A methionine near the C-terminus of the target, a DUF3846 domain-containing protein from Streptomycetaceae, sits on a helix among leucines and other nonpolar residues. The binder that faces it is a nanobody of 122 residues. All structures and binding outcomes here come from computer prediction, not from measurement.

Target sequence: MTITPSALLITPEADVVPVDLPVGSGDRLTVMYAVIRCRSVDVVALTDRLDMWLDDEGLYTQPVNLVATALARRFGRTYQAYHGPVLLTGGADEEGETVPLSKDKVLALLASLMDL

Starting nanobody: QVQLVESGGGLVQAGGSLRLSCAASGSALSRFLAGWYRQAPGKQRELVAVITYTQASFYADSVEGRSTISSDNAKNTVYLQLSSLKPEDTAVYYCNAFVLTPGEVGEWELYWGQGTQVTVSS

Predicted starting complex, target first:
């Protein structure tokens, strides 16, 4: 059985951690709070198929995430630093639900991270 | 500072196997994100496999099922086992690693090895 993670967590300590997100939006949000270690999330759409989730209050309470900031700059987000643990997922479907990362997207993200 | 030294390349018959090693020397490593790339003549360098510090592994489709990436964190060494080798696997194989610099949070340094040639004859 091949397991492909549905999301990738990047920490301020530069750990890259595969994460499996549940399908249901409430359960998914609970996992996001746990892995990002926050009480409220914000989302940055890097593309229409790639979202970056982070602590809504992270600017004030969390260290800069240099890896996530560098990655976001590759998608044109050049005026902001991003803070705290960051969770990468696919974009939203037609119903607004988070789409999991595909295997090809995970490999492309890892390749991009290994070339920063 | 850290140096990455690849080994294990060579000439092998189609259907054979090789184990490539990438040893980190010159400093103690505490965390790394490591990968193997390859570049055939006249082609772009391509990702082969990635392993995370926590031992999660990821593979390109071209080698999935025929390769295993692993690490021995106590020895600061990353391995790539290649099997069922084909002439199309002929390339220079490079390891790379992001290594967390001791004493600074969020500071990564990217290191590349010099490469090891793998040649698969038919």

Numbering runs sequentially along each chain and follows no antibody scheme. At the start, the nanobody's L33 and F98 lie against the methionine, target M114, its F58 covers target P5, P18, V106 and L110, and its D61 and E64 form salt bridges with target K103. Each variant is compared with the baseline, the best design up to that point. Replacements are always in the binder.

## Variant 1: Two isoleucines

Problem: What do W108I and L110I, both in CDR3, do together?

Solution: Predicted affinity increases, and this variant becomes the baseline. Binder W108 rests on target V67, whereas I108 reaches both L66 and V67. Binder L110 only grazes target M114, whereas I110 lies against M114, D115 and L116. Binder R31 also gains a hydrogen bond to the target's E13 backbone. Compact, branched side chains seem to suit these nonpolar surfaces, though neither replacement can be credited alone.

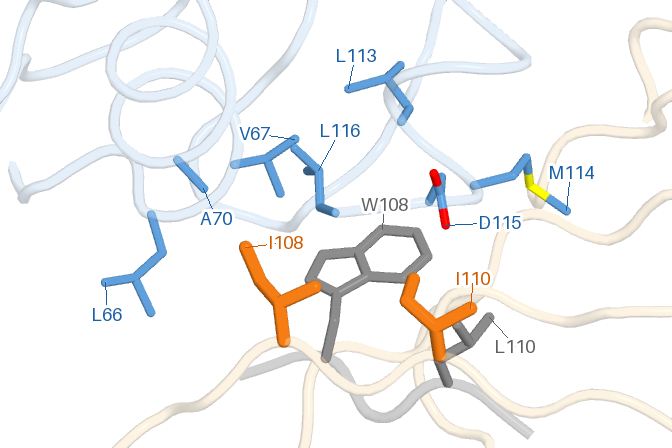
W108I and L110I near target L66, V67 and M114 to L116, with old side chains gray, new ones orange and target residues blue. Dashes in these pictures mark polar contacts in a single prediction; some don't hold up in repeat predictions, and the text doesn't count them.

## Variant 2: Proline in CDR3

Problem: How does the design respond to F98P?

Solution: The modelled interaction gets much stronger, and P98 is carried forward. In the baseline, binder F98 leans on target V67. Proline sits against M114 instead, while binder F32 gains contact with target A14, V16 and V67. Removing the large ring may make room for F32, and proline may stiffen the loop. The gain comes despite lost hydrogen bonds from binder R31 and N96 to the target backbone.

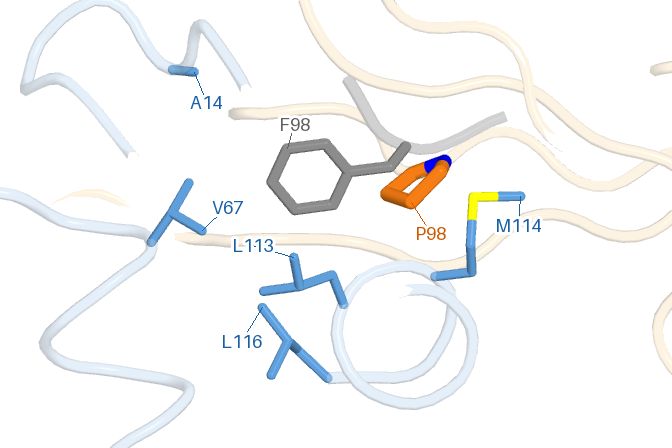
F98P with target A14, V67, L113 and M114.

## Variant 3: Valine at 110

Problem: What follows from shortening a CDR3 side chain with I110V?

Solution: Predicted affinity holds steady, so the baseline keeps I110. Both residues touch target D115, which suggests that the extra carbon of isoleucine matters little here. Binder N96 regains its hydrogen bond to the target's M114 backbone, with no evident benefit.

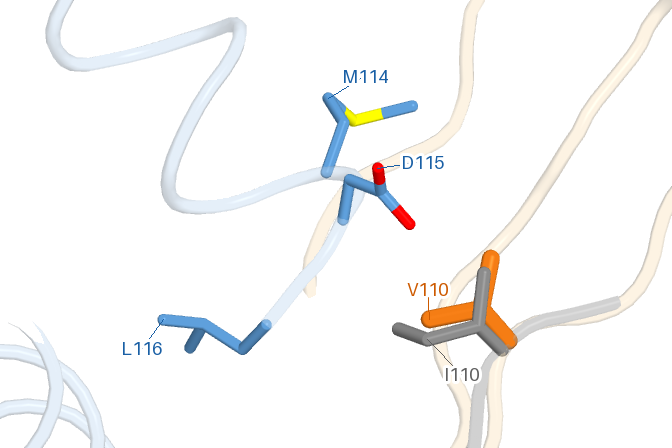
I110V beside target M114, D115 and L116.

## Variant 4: Two histidines

Problem: What happens with G35H in CDR1 and I108H in CDR3?

Solution: The pair is predicted to diminish binding sharply and is dropped. In the baseline, binder G35 lies at the fringe of target M114, and I108 nestles among target L66, V67 and L116. The variant has no reliable placement, so its contacts are unknown. Histidine could crowd the first site or be too polar for the second.

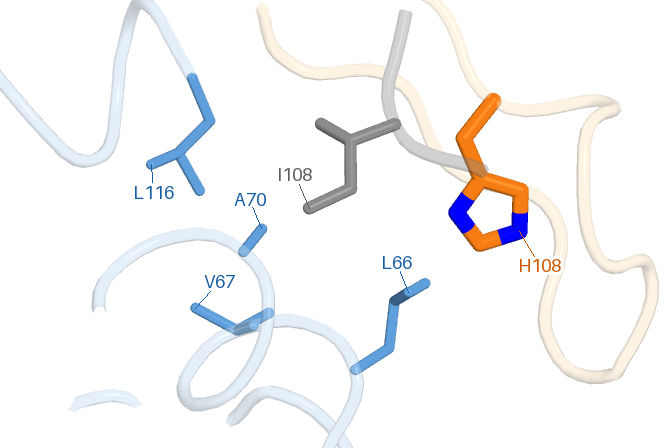
I108H laid onto the earlier design's pose, with target L66, V67, A70 and L116.

## Variant 5: Serine and glutamate

Problem: Do S57A in CDR2 and E104G in CDR3 make a difference?

Solution: The modelled interaction is about as strong as before, and the baseline stands. Neither position keeps a consistent contact with the target, before or after. That probably explains why a hydroxyl and a negative charge can go at little cost.

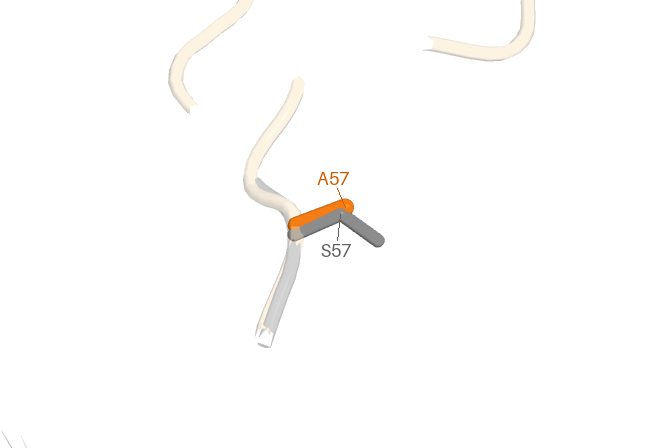
S57A, with no target residue close enough to be drawn.

## Variant 6: Leucine at 58

Problem: What is the effect of F58L in CDR2?

Solution: Predicted affinity decreases steeply, so F58 stays. Its ring spans target P5, P18, V106 and L110. Leucine keeps L110 and finds L107, but loses both prolines and the valine. Aromatic faces pack well against proline rings, and the smaller leucine apparently cannot cover this broad patch.

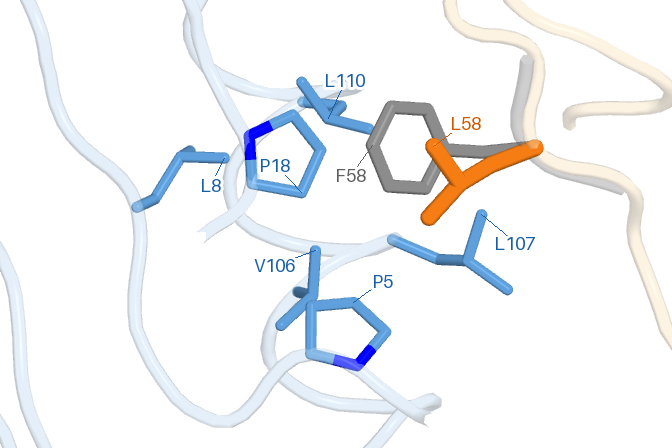
F58L among target P5, P18, V106, L107 and L110.

## Variant 7: Phenylalanine at 33

Problem: How does L33F in CDR1 fare?

Solution: The modelled interaction gets much weaker, and L33 is retained. Leucine and phenylalanine both contact target V16, L113 and M114, but the neighbouring binder F32 loses V16 and L113. The larger ring may disturb the packing next door without reaching any new target residue.

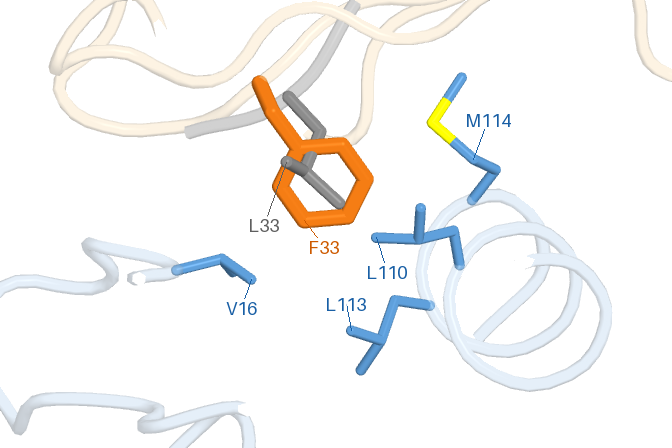
L33F with target V16, L110, L113 and M114.

## Variant 8: Two serines

Problem: What comes of G35S in CDR1 together with Y59S in CDR2?

Solution: A large decrease in predicted affinity rules this variant out. Like glycine, binder S35 hardly meets target M114. Binder S59 keeps the backbone hydrogen bond that Y59 makes to target K103. The contacts do not explain the loss, which could stem from either replacement.

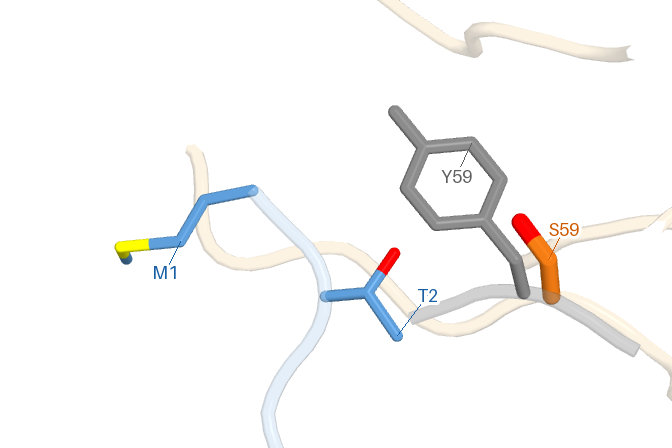
Y59S near target M1 and T2.

## Variant 9: Tyrosine at 32

Problem: What does adding a hydroxyl through F32Y in CDR1 do?

Solution: Predicted binding is essentially unchanged, and the baseline keeps F32. Tyrosine preserves the ring's contacts with target A14, V67 and L113, gives up V16 and forms a hydrogen bond to the L113 backbone. The new bond may simply offset the lost packing.

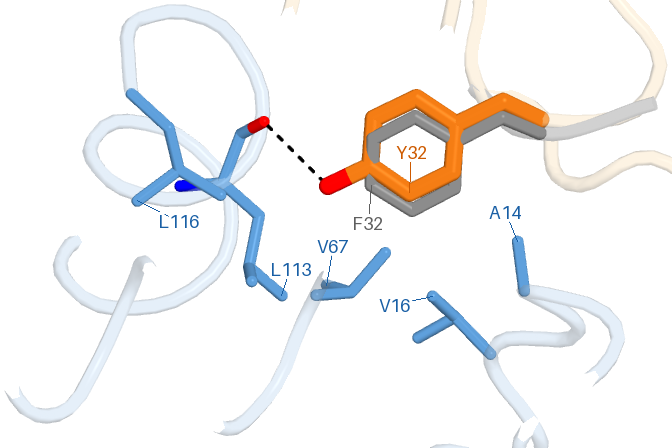
F32Y with target A14, V16, V67 and L113.

## Variant 10: Asparagine and tyrosine

Problem: How do G35N in CDR1 and F58Y in CDR2 affect the design?

Solution: Together they are predicted to diminish binding greatly, and neither is kept. No trustworthy arrangement of the complex emerges. Asparagine adds bulk near target M114, while tyrosine brings a hydroxyl to the nonpolar patch of target P5, P18, V106 and L110. Either could be responsible.

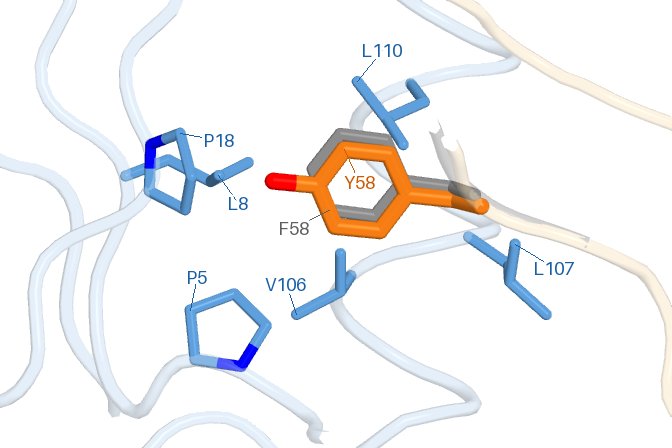
F58Y laid onto the earlier design's pose, with target P5, P18, V106 and L110.

## Variant 11: Tryptophan and isoleucine

Problem: What results from combining L33W in CDR1 with F58I in CDR2?

Solution: Predicted affinity decreases heavily, leaving the baseline in place. The variant's position on the target is too uncertain to assign contacts. Tryptophan may overfill the space by target V16, L113 and M114, and isoleucine may fall short of the target's prolines. Both ideas fit the single replacements L33F and F58L.

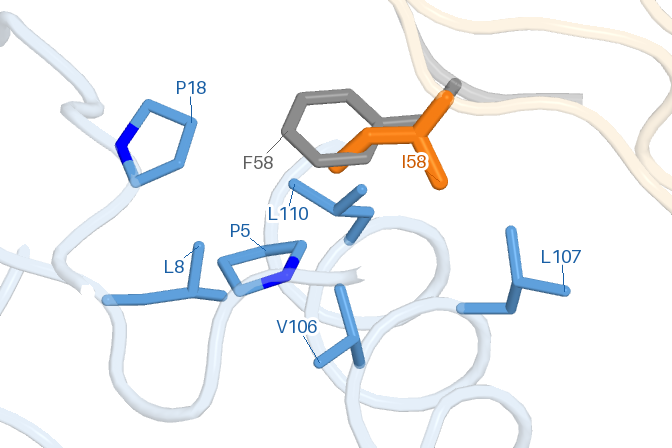
F58I with target P5, P18, V106 and L110.

## Variant 12: Arginine at 35

Problem: What does G35R in CDR1 do on its own?

Solution: The modelled interaction gets far weaker, so glycine remains. Binder G35 sits just off target M114, and with arginine the complex has no dependable pose. A long, charged side chain probably cannot fit there. The variants with histidine, serine and asparagine also suggest a tight space, although each carries a second replacement.

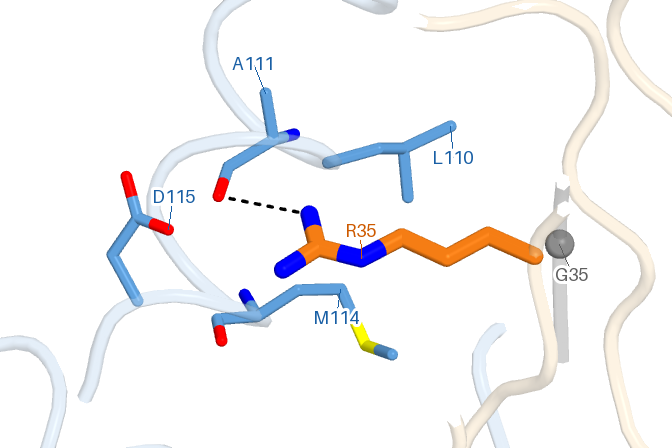
G35R near target L110, A111, M114 and D115.

## Variant 13: Tyrosine at 33

Problem: What is the outcome of L33Y in CDR1?

Solution: This replacement is predicted to diminish binding severely and is discarded. Tyrosine keeps the leucine's contacts with target V16, L113 and M114 and adds a hydrogen bond to the L113 backbone. However, binder F32 loses target V16, V67 and L113. As with L33F, a ring seems to dislodge its neighbour, and the added bond does not compensate.

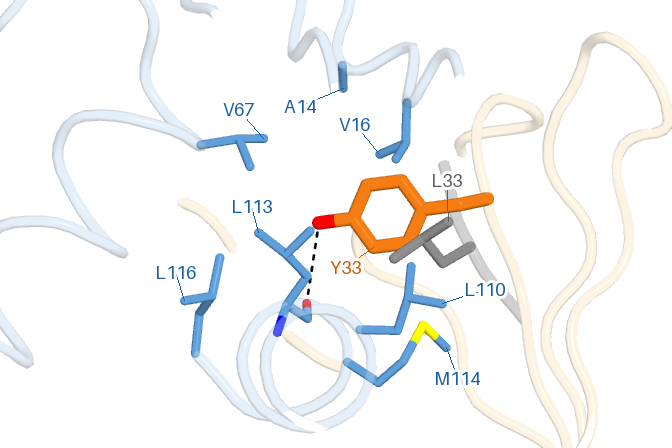
L33Y among target V16, V67, L113 and M114.

## Variant 14: Threonine and arginine

Problem: What changes with A34T in CDR1 and Y53R in CDR2?

Solution: The pair is predicted to boost binding, and both enter the baseline. Binder Y53 only brushes target D15, whereas R53 forms a salt bridge with it and a hydrogen bond to the E13 backbone. Binder T34, like alanine, scarcely reaches target M114. Elsewhere, binder L33 gains target L110 and binder V50 gains M114, while binder F32 loses V16 and L113. A positive charge suits this acidic edge and is the likelier cause, but no variant isolates it.

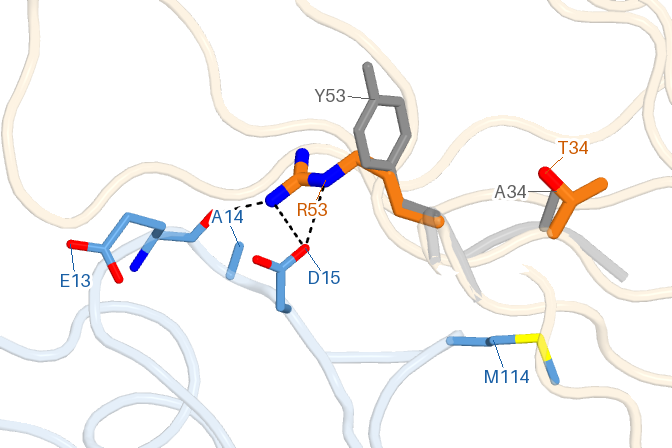
Y53R and A34T with target E13, A14, D15 and M114.

## Variant 15: Serine and proline

Problem: How does CDR3 respond to G106S with I108P?

Solution: Predicted affinity decreases, and the baseline is unaltered. Binder I108 rests on target V67, but P108 touches L116 instead. Binder position 106 trades a glancing contact with target L66 for one with R73. Losing isoleucine's grip on V67 may be the cost, though both replacements also restrict the loop's backbone.

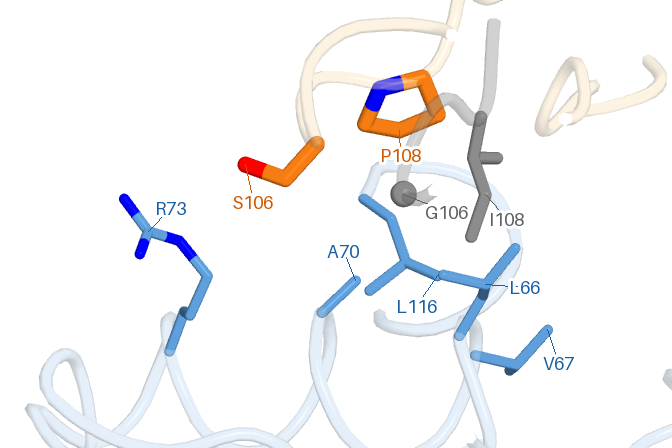
I108P and G106S with target L66, V67, R73 and L116.

## Variant 16: Tyrosine and valine

Problem: What happens when F32Y in CDR1 accompanies I108V in CDR3?

Solution: The modelled interaction gets weaker, so neither is adopted. Binder Y32 keeps target A14 and V67 and again bonds to the L113 backbone. Binder V108, like P108, leaves target V67 for L116. Since F32Y alone is neutral on an earlier baseline, suspicion falls on the shorter valine, without proof.

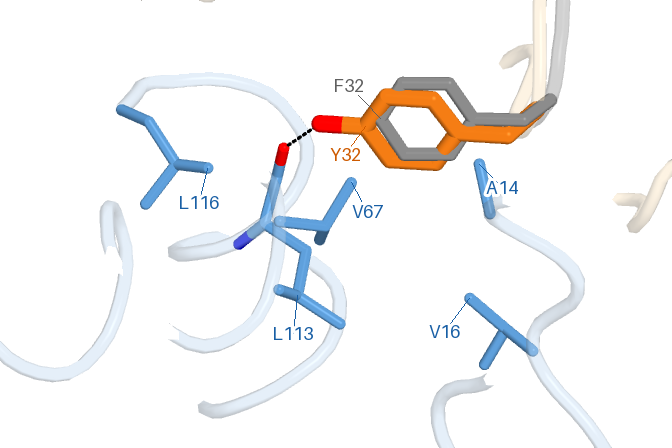
F32Y beside target A14, V67 and L113.

## Variant 17: Tyrosine at 56

Problem: What does the extra bulk of A56Y in CDR2 do?

Solution: Predicted affinity stays level, and A56 remains. Alanine touches target P18, and tyrosine extends to V17 as well. The position appears to have room to spare, but the added contact brings no clear advantage.

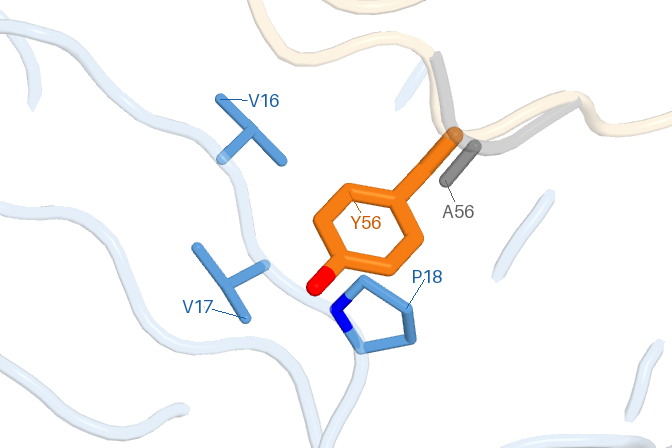
A56Y with target V16, V17 and P18.

## Variant 18: Two aromatic rings

Problem: How do T34W in CDR1 and I110F in CDR3 fare together?

Solution: They are predicted to diminish binding and are not kept. Binder F110 meets the same target residues as isoleucine, M114, D115 and L116, while binder W34 remains marginal to M114. Binder L33 loses target L110, perhaps because of the bulk next door, but the contacts do not settle the cause.

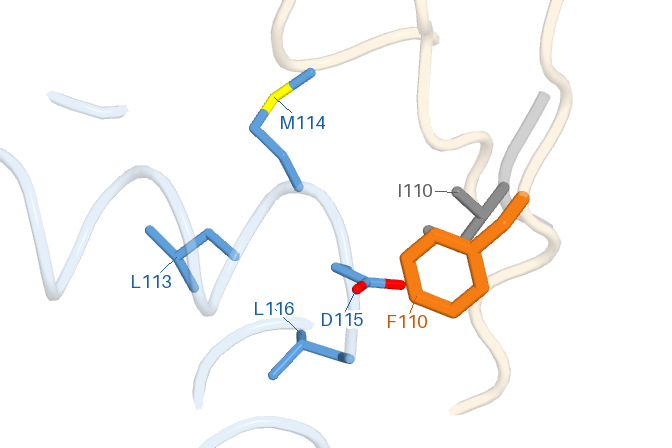
I110F with target M114, D115 and L116.

## What this target wants

The best design is variant 14, which carries A34T, Y53R, F98P, W108I and L110I. Its modelled interaction is much stronger than that of the start, and its interface is predicted with confidence.

Final nanobody: QVQLVESGGGLVQAGGSLRLSCAASGSALSRFLTGWYRQAPGKQRELVAVITRTQASFYADSVEGRSTISSDNAKNTVYLQLSSLKPEDTAVYYCNAPVLTPGEVGEIEIYWGQGTQVTVSS

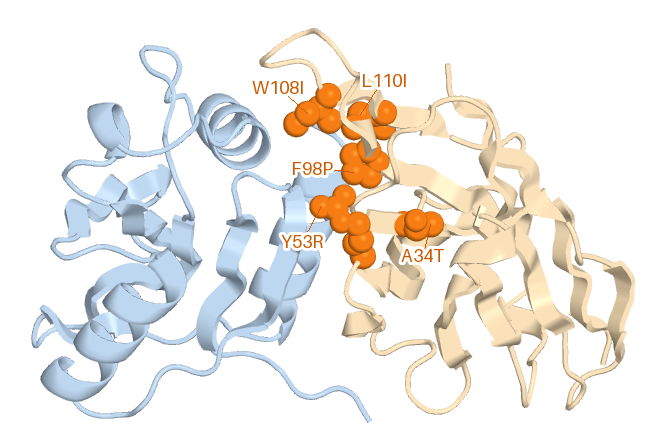
The whole final complex, with the target pale blue, the binder pale orange and side chains that differ from the start as orange spheres.

The predictions favor closely fitted nonpolar side chains around target M114, supplied by binder L33, Y37, V50, P98 and I110. Proline at 98 gives the largest predicted gain. They also favor phenylalanine at binder 58, across target P5, P18, V106 and L110, and isoleucine at binder 108, against target V67. At the edges, the preferred design pairs opposite charges: binder R53 with target D15, and binder D61 and E64 with target K103.

Binder position 32 tolerates phenylalanine or tyrosine, 56 alanine or tyrosine, and 110 isoleucine or valine. The predictions argue against aromatic rings at binder 33, aliphatic substitutes at 58 and, less conclusively, shorter residues at 108 or anything larger than glycine at 35. Throughout, they favor preserving the nonpolar fit over adding a hydrogen bond at its expense.